Scientist: The target is a bacterial VOC domain-containing protein: MKINFKRIDHIQICIPENKEDEAKRFYIDTLGLREIPKPDYLKVNGGFWLEIADIQLHIGVEKDVAVSKRHPAFEIDQLLAVKEYLISKRISIKEDKPIPGFERFSLYDPFGNRIELLERMTK

The starting antibody Fv, numbered sequentially along each chain, is: VH: QVQLQQWGAGLLKPSETLSLTCAVYGGSLSGDYWSWIRQPPGKGLEWIGEINHKADTNYNPSLKSRVTMSVDTSKNQFSLKVSSVTAADTAVYFCARAAEFTRLIDVWGKGTTVTVSS VL: QSVLTQPPSASGTPGQRVSISCSGSSSFLENSTVWWYQQLPGTAPKLLIFNDFLRPSGVPDRFSGSKSGTSASLAISGLRSEDEADYYCAAYDYKGLVVVFGTGTKVTVL

In silico complex, binder last:
């Protein structure tokens, strides 16, 4: 039997306990993501859910958030303008080694989570 | 554009409480963190802690048991207290602004010299 | 506790290039950005570099920063007598929720 993978439904990024307000200021107010409803029976776990492109981003809560090289990567438009915007908001940017056919960089959220942004270069 | 003015008692005896205040001009306390950093004579910089306008705090673990920070939003000020001082607390103390998400320290007060005598 | 280590001193003559290293553990520096501060004698520190290499408005382009792996560097090209100061790297330690300053480097202009 081969598993028929259809799409990515969601990605989870974890934050420390009691940091939801700061995370919302970052992901919603600064990155411009839209909050979506979380089922009531899951609300006891803390965190919140967001829409990102055609999938969901789940902000989960855990006691000891790991700081590592693990990260999602999202394709966006206007990569250089977005980079300048994030720098103007005093957000940490990491220059990443290039991937053929793409420009890219990473940013860090307030808790050390790395998020890669990339743009496909036509040609 | 943001400017910081700081004051407090400069001469203390052992076991007393150090108390310093910093006023913020050209900006609001909201949206950033507000930090204290100290520098013993001839030595490097040591981060003490930070506070935001909601009084959320993070302290250097080496000092946490003796440090208390507070905010007064009506006066646009924040303050540092260090209890049970010794000669090791002799330093220049700086207040500073730290960016909300990165904690980048980009504005500094002029410093207040605190001497703990015997 | 995370630490950032710098050489205690560096020197050069006017017009030369001086570089200052800043070293930390891989678990710290690979996941953070580095800031640099200049502290002239008797004054408060001043931000020179943030985000590893960016200069705030008003900082001359003869100050430059870079970062590779677990090491960051500040370079001062065209060294001037007014550059004689203490220099500190710094970074935010996301695990400890603290700002860490480097051990400091005294730059002397000969």
């Amino acid at each position: 039997m081969k598993i028929n993978f259809k799409r990515i439904d969601h990605i989870q990024i974890c934050i420390p306990e009691n940091k939801e307000d700061e995370a919302k200021r970052f992901y919603i107010d600064t990155l411009g993501l839209r909050e979506i409803p979380k089922p009531d029976y899951l609300k006891v776990n803390g965190g919140f859910w967001l829409e990102i492109a055609d999938i969901q981003l789940h902000i989960g809560v855990e006691k000891d958030v790991a700081v590592s090289k693990r990260h999602p990567a999202f394709e966006i438009d206007q990569l250089l303008a977005v980079k300048e915007y994030l720098i103007s908001k005093r957000i940490s940017i990491k220059e990443d080694k290039p991937i053929p056919g793409f420009e890219r960089f990473s940013l860090y959220d307030p808790f050390g989570n790395r998020i890669e942004l990339l743009e496909r270069m036509t040609k | 554009q943001v400017q910081l003015q700081q004051w407090g008692a400069g001469l203390l005896k052992p076991s007393e409480t150090l108390s310093l205040t910093c006023a913020v001009y050209g900006g609001s306390l909201s949206g950033d963190y507000w930090s204290w950093i100290r520098q013993p004579p001839g030595k490097g910089l040591e981060w003490i802690g930070e506070i935001n306008h909601k009084a959320d705090t993070n302290y250097n673990p080496s000092l946490k048991s003796r440090v208390t920070m507070s905010v007064d939003t009506s006066k646009n000020q924040f303050s540092l207290k260090v209890s049970s001082v010794t000669a090791a607390d002799t330093a220049v103390y700086f207040c500073a602004r730290a960016a909300e998400f990165t904690r980048l320290i980009d504005v500094w007060g002029k410093g207040t010299t605190v001497t703990v005598s015997s | 506790q995370s630490v950032l280590t710098q050489p205690p001193s560096a020197s050069g003559t006017p017009g030369q290039r001086v570089s200052i290293s800043c070293s930390g553990s891989s678990s710290f520096l690979e996941n953070s950005t580095v800031w640099w501060y200049q502290q002239l004698p008797g004054t408060a520190p001043k931000l020179l570099i943030f985000n590893d290499f960016l200069r705030p408005s008003g900082v001359p382009d003869r100050f430059s920063g870079s970062k590779s792996g677990t090491s960051a560097s500040l370079a001062i090209s065209g060294l001037r007598s007014e550059d004689e100061a203490d220099y500190y790297c710094a970074a935010y330690d996301y695990k400890g929720l603290v700002v860490v300053f480097g051990t400091g480097t005294k730059v002397t202009v000969l």

Colleague: Every structure and every effect on binding here comes from a computed prediction, not a measurement.

Scientist: The first mutant changes light tyrosine 94 to alanine. In CDR-L3, the tyrosine rests against target Pro110, Phe111 and Gly112. True or false: compared with the starting design, this edit changes binding very little.

Colleague: False; predicted binding deteriorates, and the starting design remains the incumbent. The mutant cannot be placed reliably on the target, so its contacts are unknown. A methyl group presumably cannot cover the stretch of target loop that the aromatic ring covers.

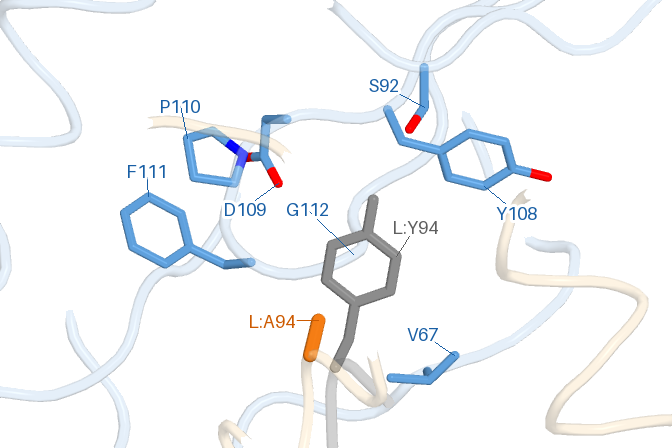
Light tyrosine 94 to alanine near target Pro110, Phe111 and Gly112, with the old side chain gray, the new one orange and target residues blue. Throughout, dashed lines are the polar contacts of just the one model drawn; the discussion ignores those that don't recur across predictions.

Scientist: Heavy Glu100, in CDR-H3, lies against target Arg25 and forms a salt bridge with it. Would changing glutamate 100 to asparagine make the binder better?

Colleague: Probably not; it looks far worse in the prediction, so the incumbent stays. No dependable arrangement of the complex emerges. Asparagine is shorter and uncharged, and the likely cost is the charge pairing with that arginine on a target helix.

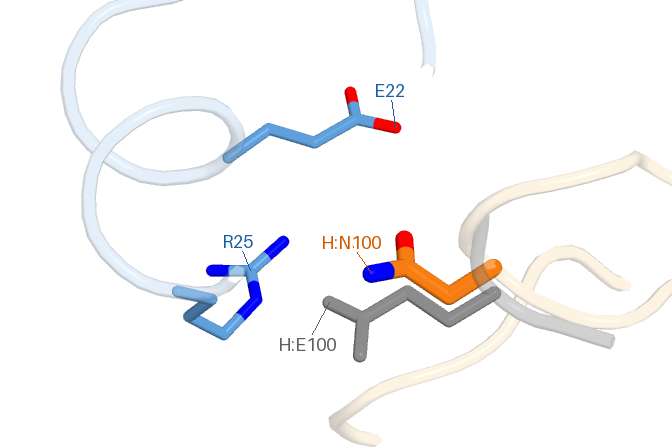
Heavy glutamate 100 to asparagine, with target Glu22 and Arg25.

Scientist: Light Thr33, in CDR-L1, touches target Ser92 and hydrogen-bonds to it. After changing threonine 33 to valine, does the antibody bind more or less avidly?

Colleague: More avidly, the prediction suggests, and this mutant becomes the incumbent. Valine still sits against Ser92 without the hydrogen bond, and light Asn31 gains contact with target Ser68. Valine has nearly the shape of threonine, with a methyl in place of the hydroxyl, so a snug nonpolar fit may matter more here than that bond.

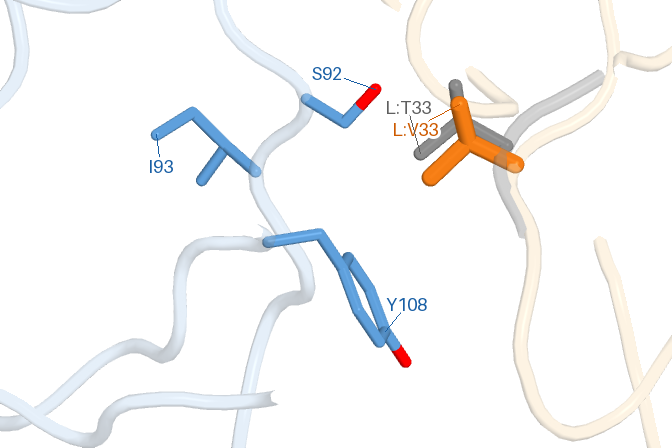
Light threonine 33 to valine, with target Ser92, Ile93 and Tyr108.

Scientist: With light Val33 carried forward, light Asn31 lies against target Val67 and Ser68. True or false: changing asparagine 31 to lysine makes very little difference to binding.

Colleague: False; computed binding deteriorates sharply, and the asparagine stays. There is no trustworthy structure to read new contacts from. One possibility is that a long, positively charged side chain is poorly accommodated beside this target loop, which has its own Lys69.

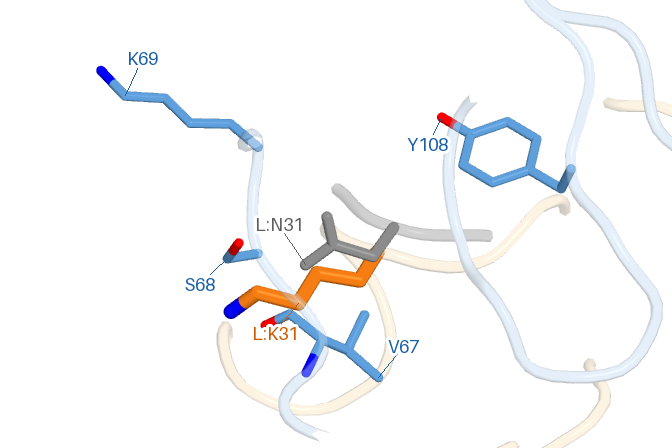
Light asparagine 31 to lysine, with target Val67, Ser68, Lys69 and Tyr108.

Scientist: Heavy Arg97, in CDR-H3, sits close to target Arg90, positive beside positive. Would changing arginine 97 to aspartate make the binder better?

Colleague: Probably not; predicted binding looks about the same, and the incumbent holds. The aspartate makes no lasting contact with the target, while heavy Lys54 gains a salt bridge to target Asp21. Removing a repulsion sounds helpful, but this one may cost little, and reversing the charge creates no steady pairing with Arg90.

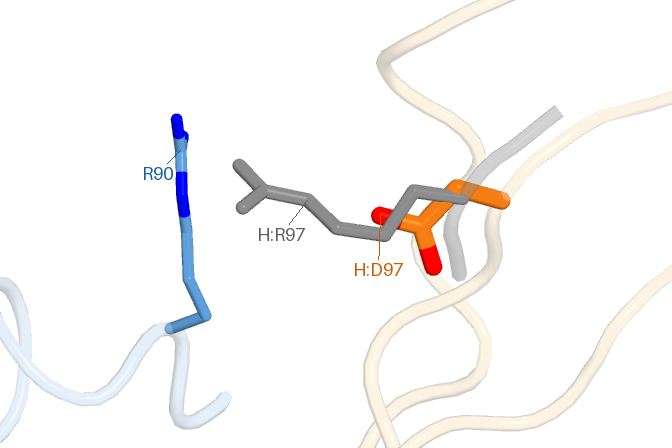
Heavy arginine 97 to aspartate, with target Arg90.

Scientist: Heavy Asp106, in the same loop, forms a salt bridge with target Arg90. After changing aspartate 106 to threonine, is binding more or less avid?

Colleague: Apparently neither; modelled binding looks unchanged, so the edit is not kept. Threonine has no consistent target contact, and heavy Asp32 also loses its bridge to Arg90, while heavy Phe101 gains contact with target Ile91. Either those bridges contribute little, as is common for charges exposed to water, or the new contact offsets their loss.

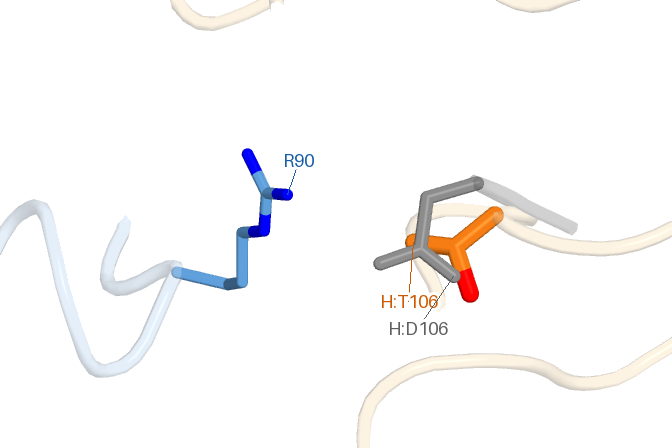
Heavy aspartate 106 to threonine, with target Arg90.

Scientist: Back to light Asn31, beside target Val67 and Ser68. True or false: compared with the incumbent, changing asparagine 31 to aspartate alters binding very little.

Colleague: False; binding is predicted to weaken, and the incumbent stays. The aspartate trades those neighbours for a salt bridge with target Lys94 and contact with target Tyr108, including a backbone hydrogen bond. Heavy Glu100 also stops lying closely against target Arg25. Since lysine fares badly too, this position may dislike either charge, even when a salt bridge is available.

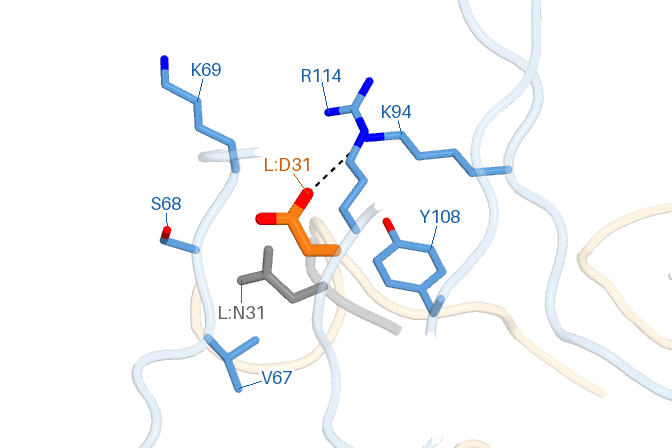
Light asparagine 31 to aspartate, with target Val67, Ser68, Lys94 and Tyr108.

Scientist: Light Val33 rests on target Ser92. Would changing valine 33 to tyrosine improve the binder?

Colleague: Probably not; expected binding is much weaker, so valine is retained. The prediction settles on no reliable complex. My inference is that a space suited to threonine or valine has too little room for an aromatic ring.

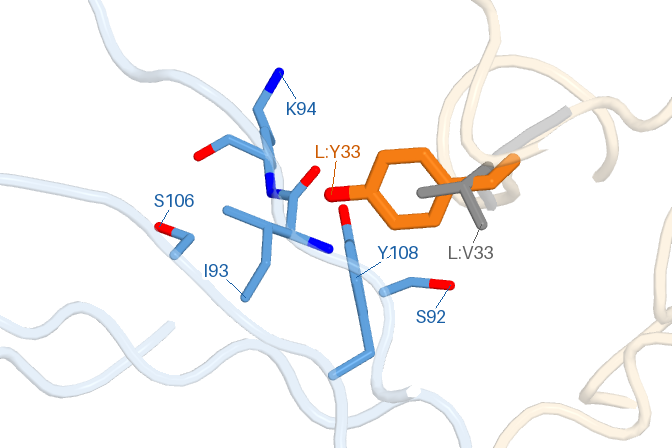
Light valine 33 to tyrosine, with target Ser92, Ile93, Lys94 and Tyr108.

Scientist: Heavy Thr102, in CDR-H3, hydrogen-bonds to the backbone of target Arg90 and touches target Ile91 and Ser92. After changing threonine 102 to valine, does the antibody bind more or less avidly?

Colleague: Less avidly, by the prediction, and the incumbent is unchanged. Valine lies against Arg90, Ile91 and Ser92 but cannot make the hydrogen bond. Elsewhere, heavy Tyr33 gains a hydrogen bond to target Glu22, heavy Lys54 pairs with target Asp21, and heavy Phe101 reaches Ile91, while heavy Glu100 loses its close fit against target Arg25. The gains apparently do not repay the missing hydroxyl. The same swap that helps at light position 33 hurts here, perhaps because it leaves a target backbone group without a partner.

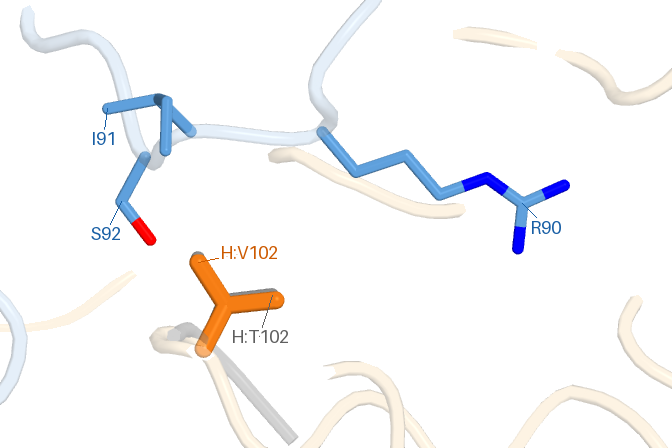
Heavy threonine 102 to valine, with target Arg90, Ile91 and Ser92.

Scientist: Light Tyr94 covers target Pro110, Phe111 and Gly112. True or false: changing tyrosine 94 to threonine leaves binding much as it is.

Colleague: False; modelled binding declines, so tyrosine stays. Threonine reaches only Phe111, and heavy Glu100 again loses its close fit against target Arg25. Together with the alanine mutant, this suggests that the position needs a broad side chain to span the target loop.

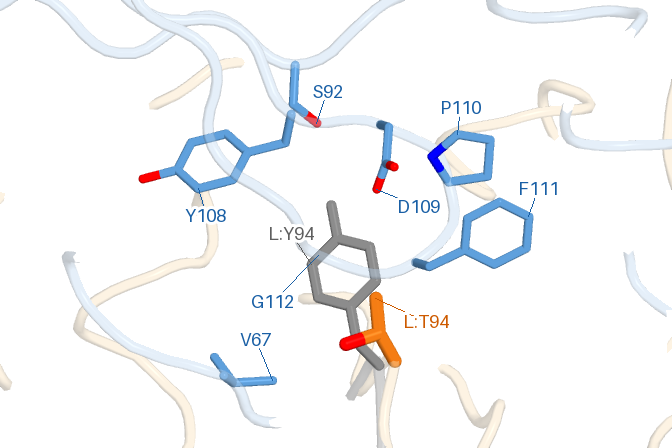
Light tyrosine 94 to threonine, with target Pro110, Phe111 and Gly112.

Scientist: Light Asn31 still contacts target Val67 and Ser68. Would changing asparagine 31 to tyrosine make the binder better?

Colleague: Probably not; it looks level with the incumbent in the prediction and is not adopted. Tyrosine keeps those contacts and extends to target Lys69, while the close fit of heavy Glu100 against target Arg25 is lost. There seems to be room for a large neutral residue, which points to charge more than size as the trouble with lysine and aspartate.

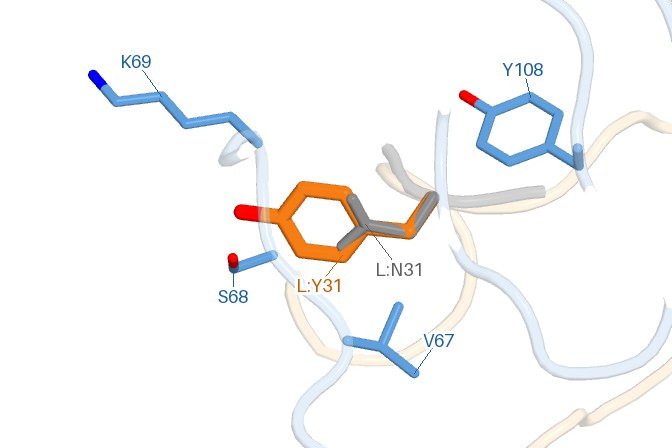
Light asparagine 31 to tyrosine, with target Val67, Ser68 and Lys69.

Scientist: Light Tyr92, in CDR-L3, only grazes target Pro110. After changing tyrosine 92 to arginine, is binding more or less avid?

Colleague: Far more avid, according to the prediction, and this mutant is the new incumbent. The arginine hydrogen-bonds to the backbone of Pro110. Its long, flexible side chain ends in hydrogen-bond donors that suit a carbonyl oxygen, so it plausibly turns a marginal contact into a specific one.

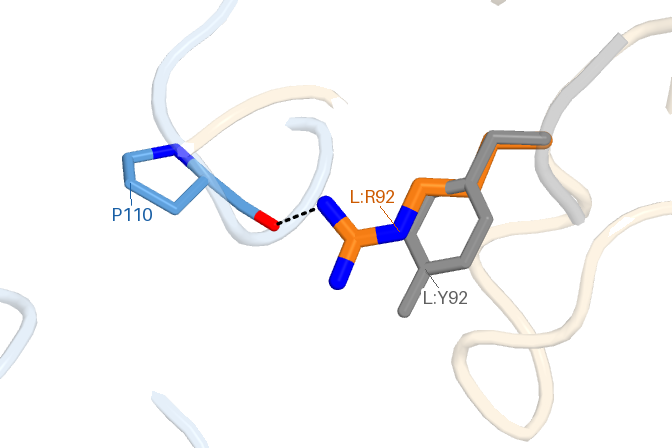
Light tyrosine 92 to arginine, with target Pro110.

Scientist: The incumbent now carries light Val33 and Arg92. Light Leu97, also in CDR-L3, just brushes target Lys19, Pro110 and Phe111. True or false: changing leucine 97 to valine affects binding very little.

Colleague: False; predicted binding falls steeply, and leucine stays. Valine makes no persistent contact with the target, but losing such faint contacts does not explain so large a drop. The shorter side chain, branched next to the backbone, might disturb the shape of CDR-L3.

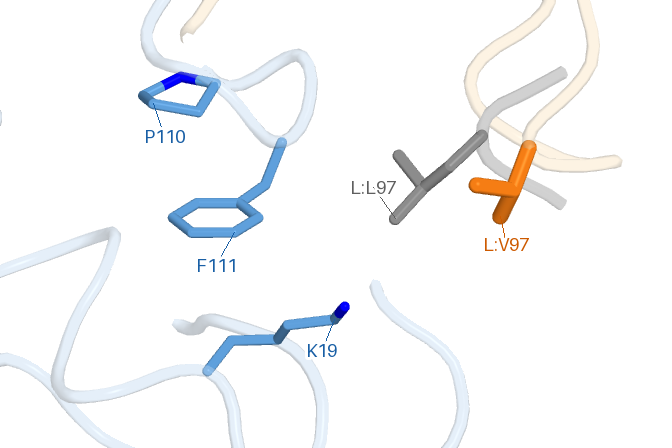
Light leucine 97 to valine, with target Lys19, Pro110 and Phe111.

Scientist: Heavy Thr102 still bonds to the backbone of target Arg90 and touches target Ile91 and Ser92. Would changing threonine 102 to serine make the binder better?

Colleague: Probably, yes; computed binding improves, and this mutant takes over as incumbent. Serine keeps the hydrogen bond and gives up the other contacts. Heavy Phe101 gains target Thr30 and Ile91 while leaving target Glu22, light Tyr94 gains target Val67, and heavy Glu100 lies less closely against target Arg25 but keeps its salt bridge. Read alongside the valine mutant, this suggests that the hydroxyl is the useful part, and that dropping the methyl lets the neighbouring phenylalanine settle in.

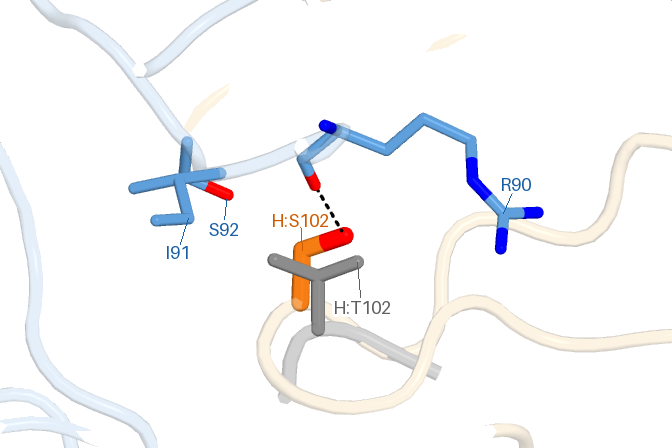
Heavy threonine 102 to serine, with target Arg90, Ile91 and Ser92.

Scientist: With heavy Ser102 in place, light Leu97 has only glancing contact with target Pro110 and Phe111. After changing leucine 97 to arginine, does the antibody bind more or less avidly?

Colleague: Apparently neither; predicted binding is about the same, so the incumbent stands. The arginine rests against target Pro16. Like leucine, and unlike valine, it is unbranched next to the backbone, so reach or shape may count for more here than charge.

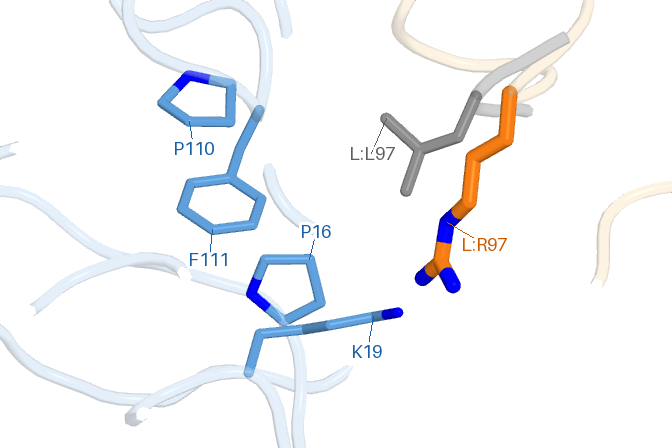
Light leucine 97 to arginine, with target Pro16, Lys19, Pro110 and Phe111.

Scientist: Which design ranks best overall?

Colleague: The one combining light threonine 33 to valine, light tyrosine 92 to arginine and heavy threonine 102 to serine. It is predicted to bind far better than the starting design, and its interface is modelled with confidence. Its sequence is: VH: QVQLQQWGAGLLKPSETLSLTCAVYGGSLSGDYWSWIRQPPGKGLEWIGEINHKADTNYNPSLKSRVTMSVDTSKNQFSLKVSSVTAADTAVYFCARAAEFSRLIDVWGKGTTVTVSS VL: QSVLTQPPSASGTPGQRVSISCSGSSSFLENSVVWWYQQLPGTAPKLLIFNDFLRPSGVPDRFSGSKSGTSASLAISGLRSEDEADYYCAARDYKGLVVVFGTGTKVTVL

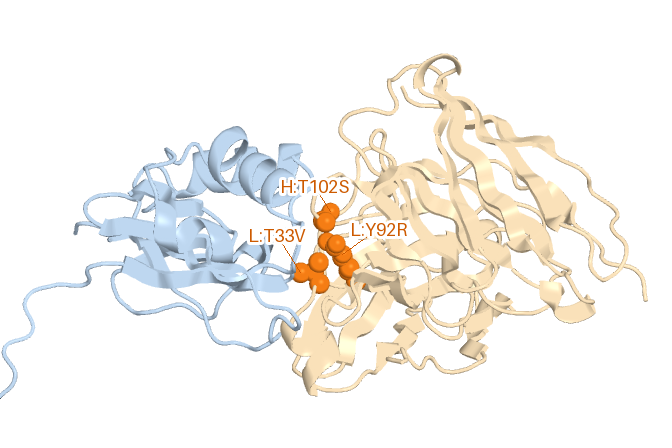
The whole final complex, with the target pale blue, the binder pale orange and the side chains that differ from the start as orange spheres.

Scientist: So what does this target want from a binder?

Colleague: On the heavy chain, the predictions favor a negative charge at position 100 facing target Arg25, and a small hydroxyl residue at 102 bonding to the backbone of target Arg90. Between them, heavy Phe101 nestles against target Arg25, Phe26, Thr30, Ile91 and Pro110, though no mutant tests it. On the light chain, they favor a compact nonpolar residue at 33 against target Ser92, arginine at 92 reaching the backbone of target Pro110, and a broad aromatic at 94 over target Phe111 and Gly112.

On that chain they disfavor a charge at 31, a bulky ring at 33, a small residue at 94 and valine at 97. On the heavy chain they disfavor losing the charge at 100 or the hydroxyl at 102, while editing the charges at 97 and 106, around the side chain of target Arg90, makes little predicted difference.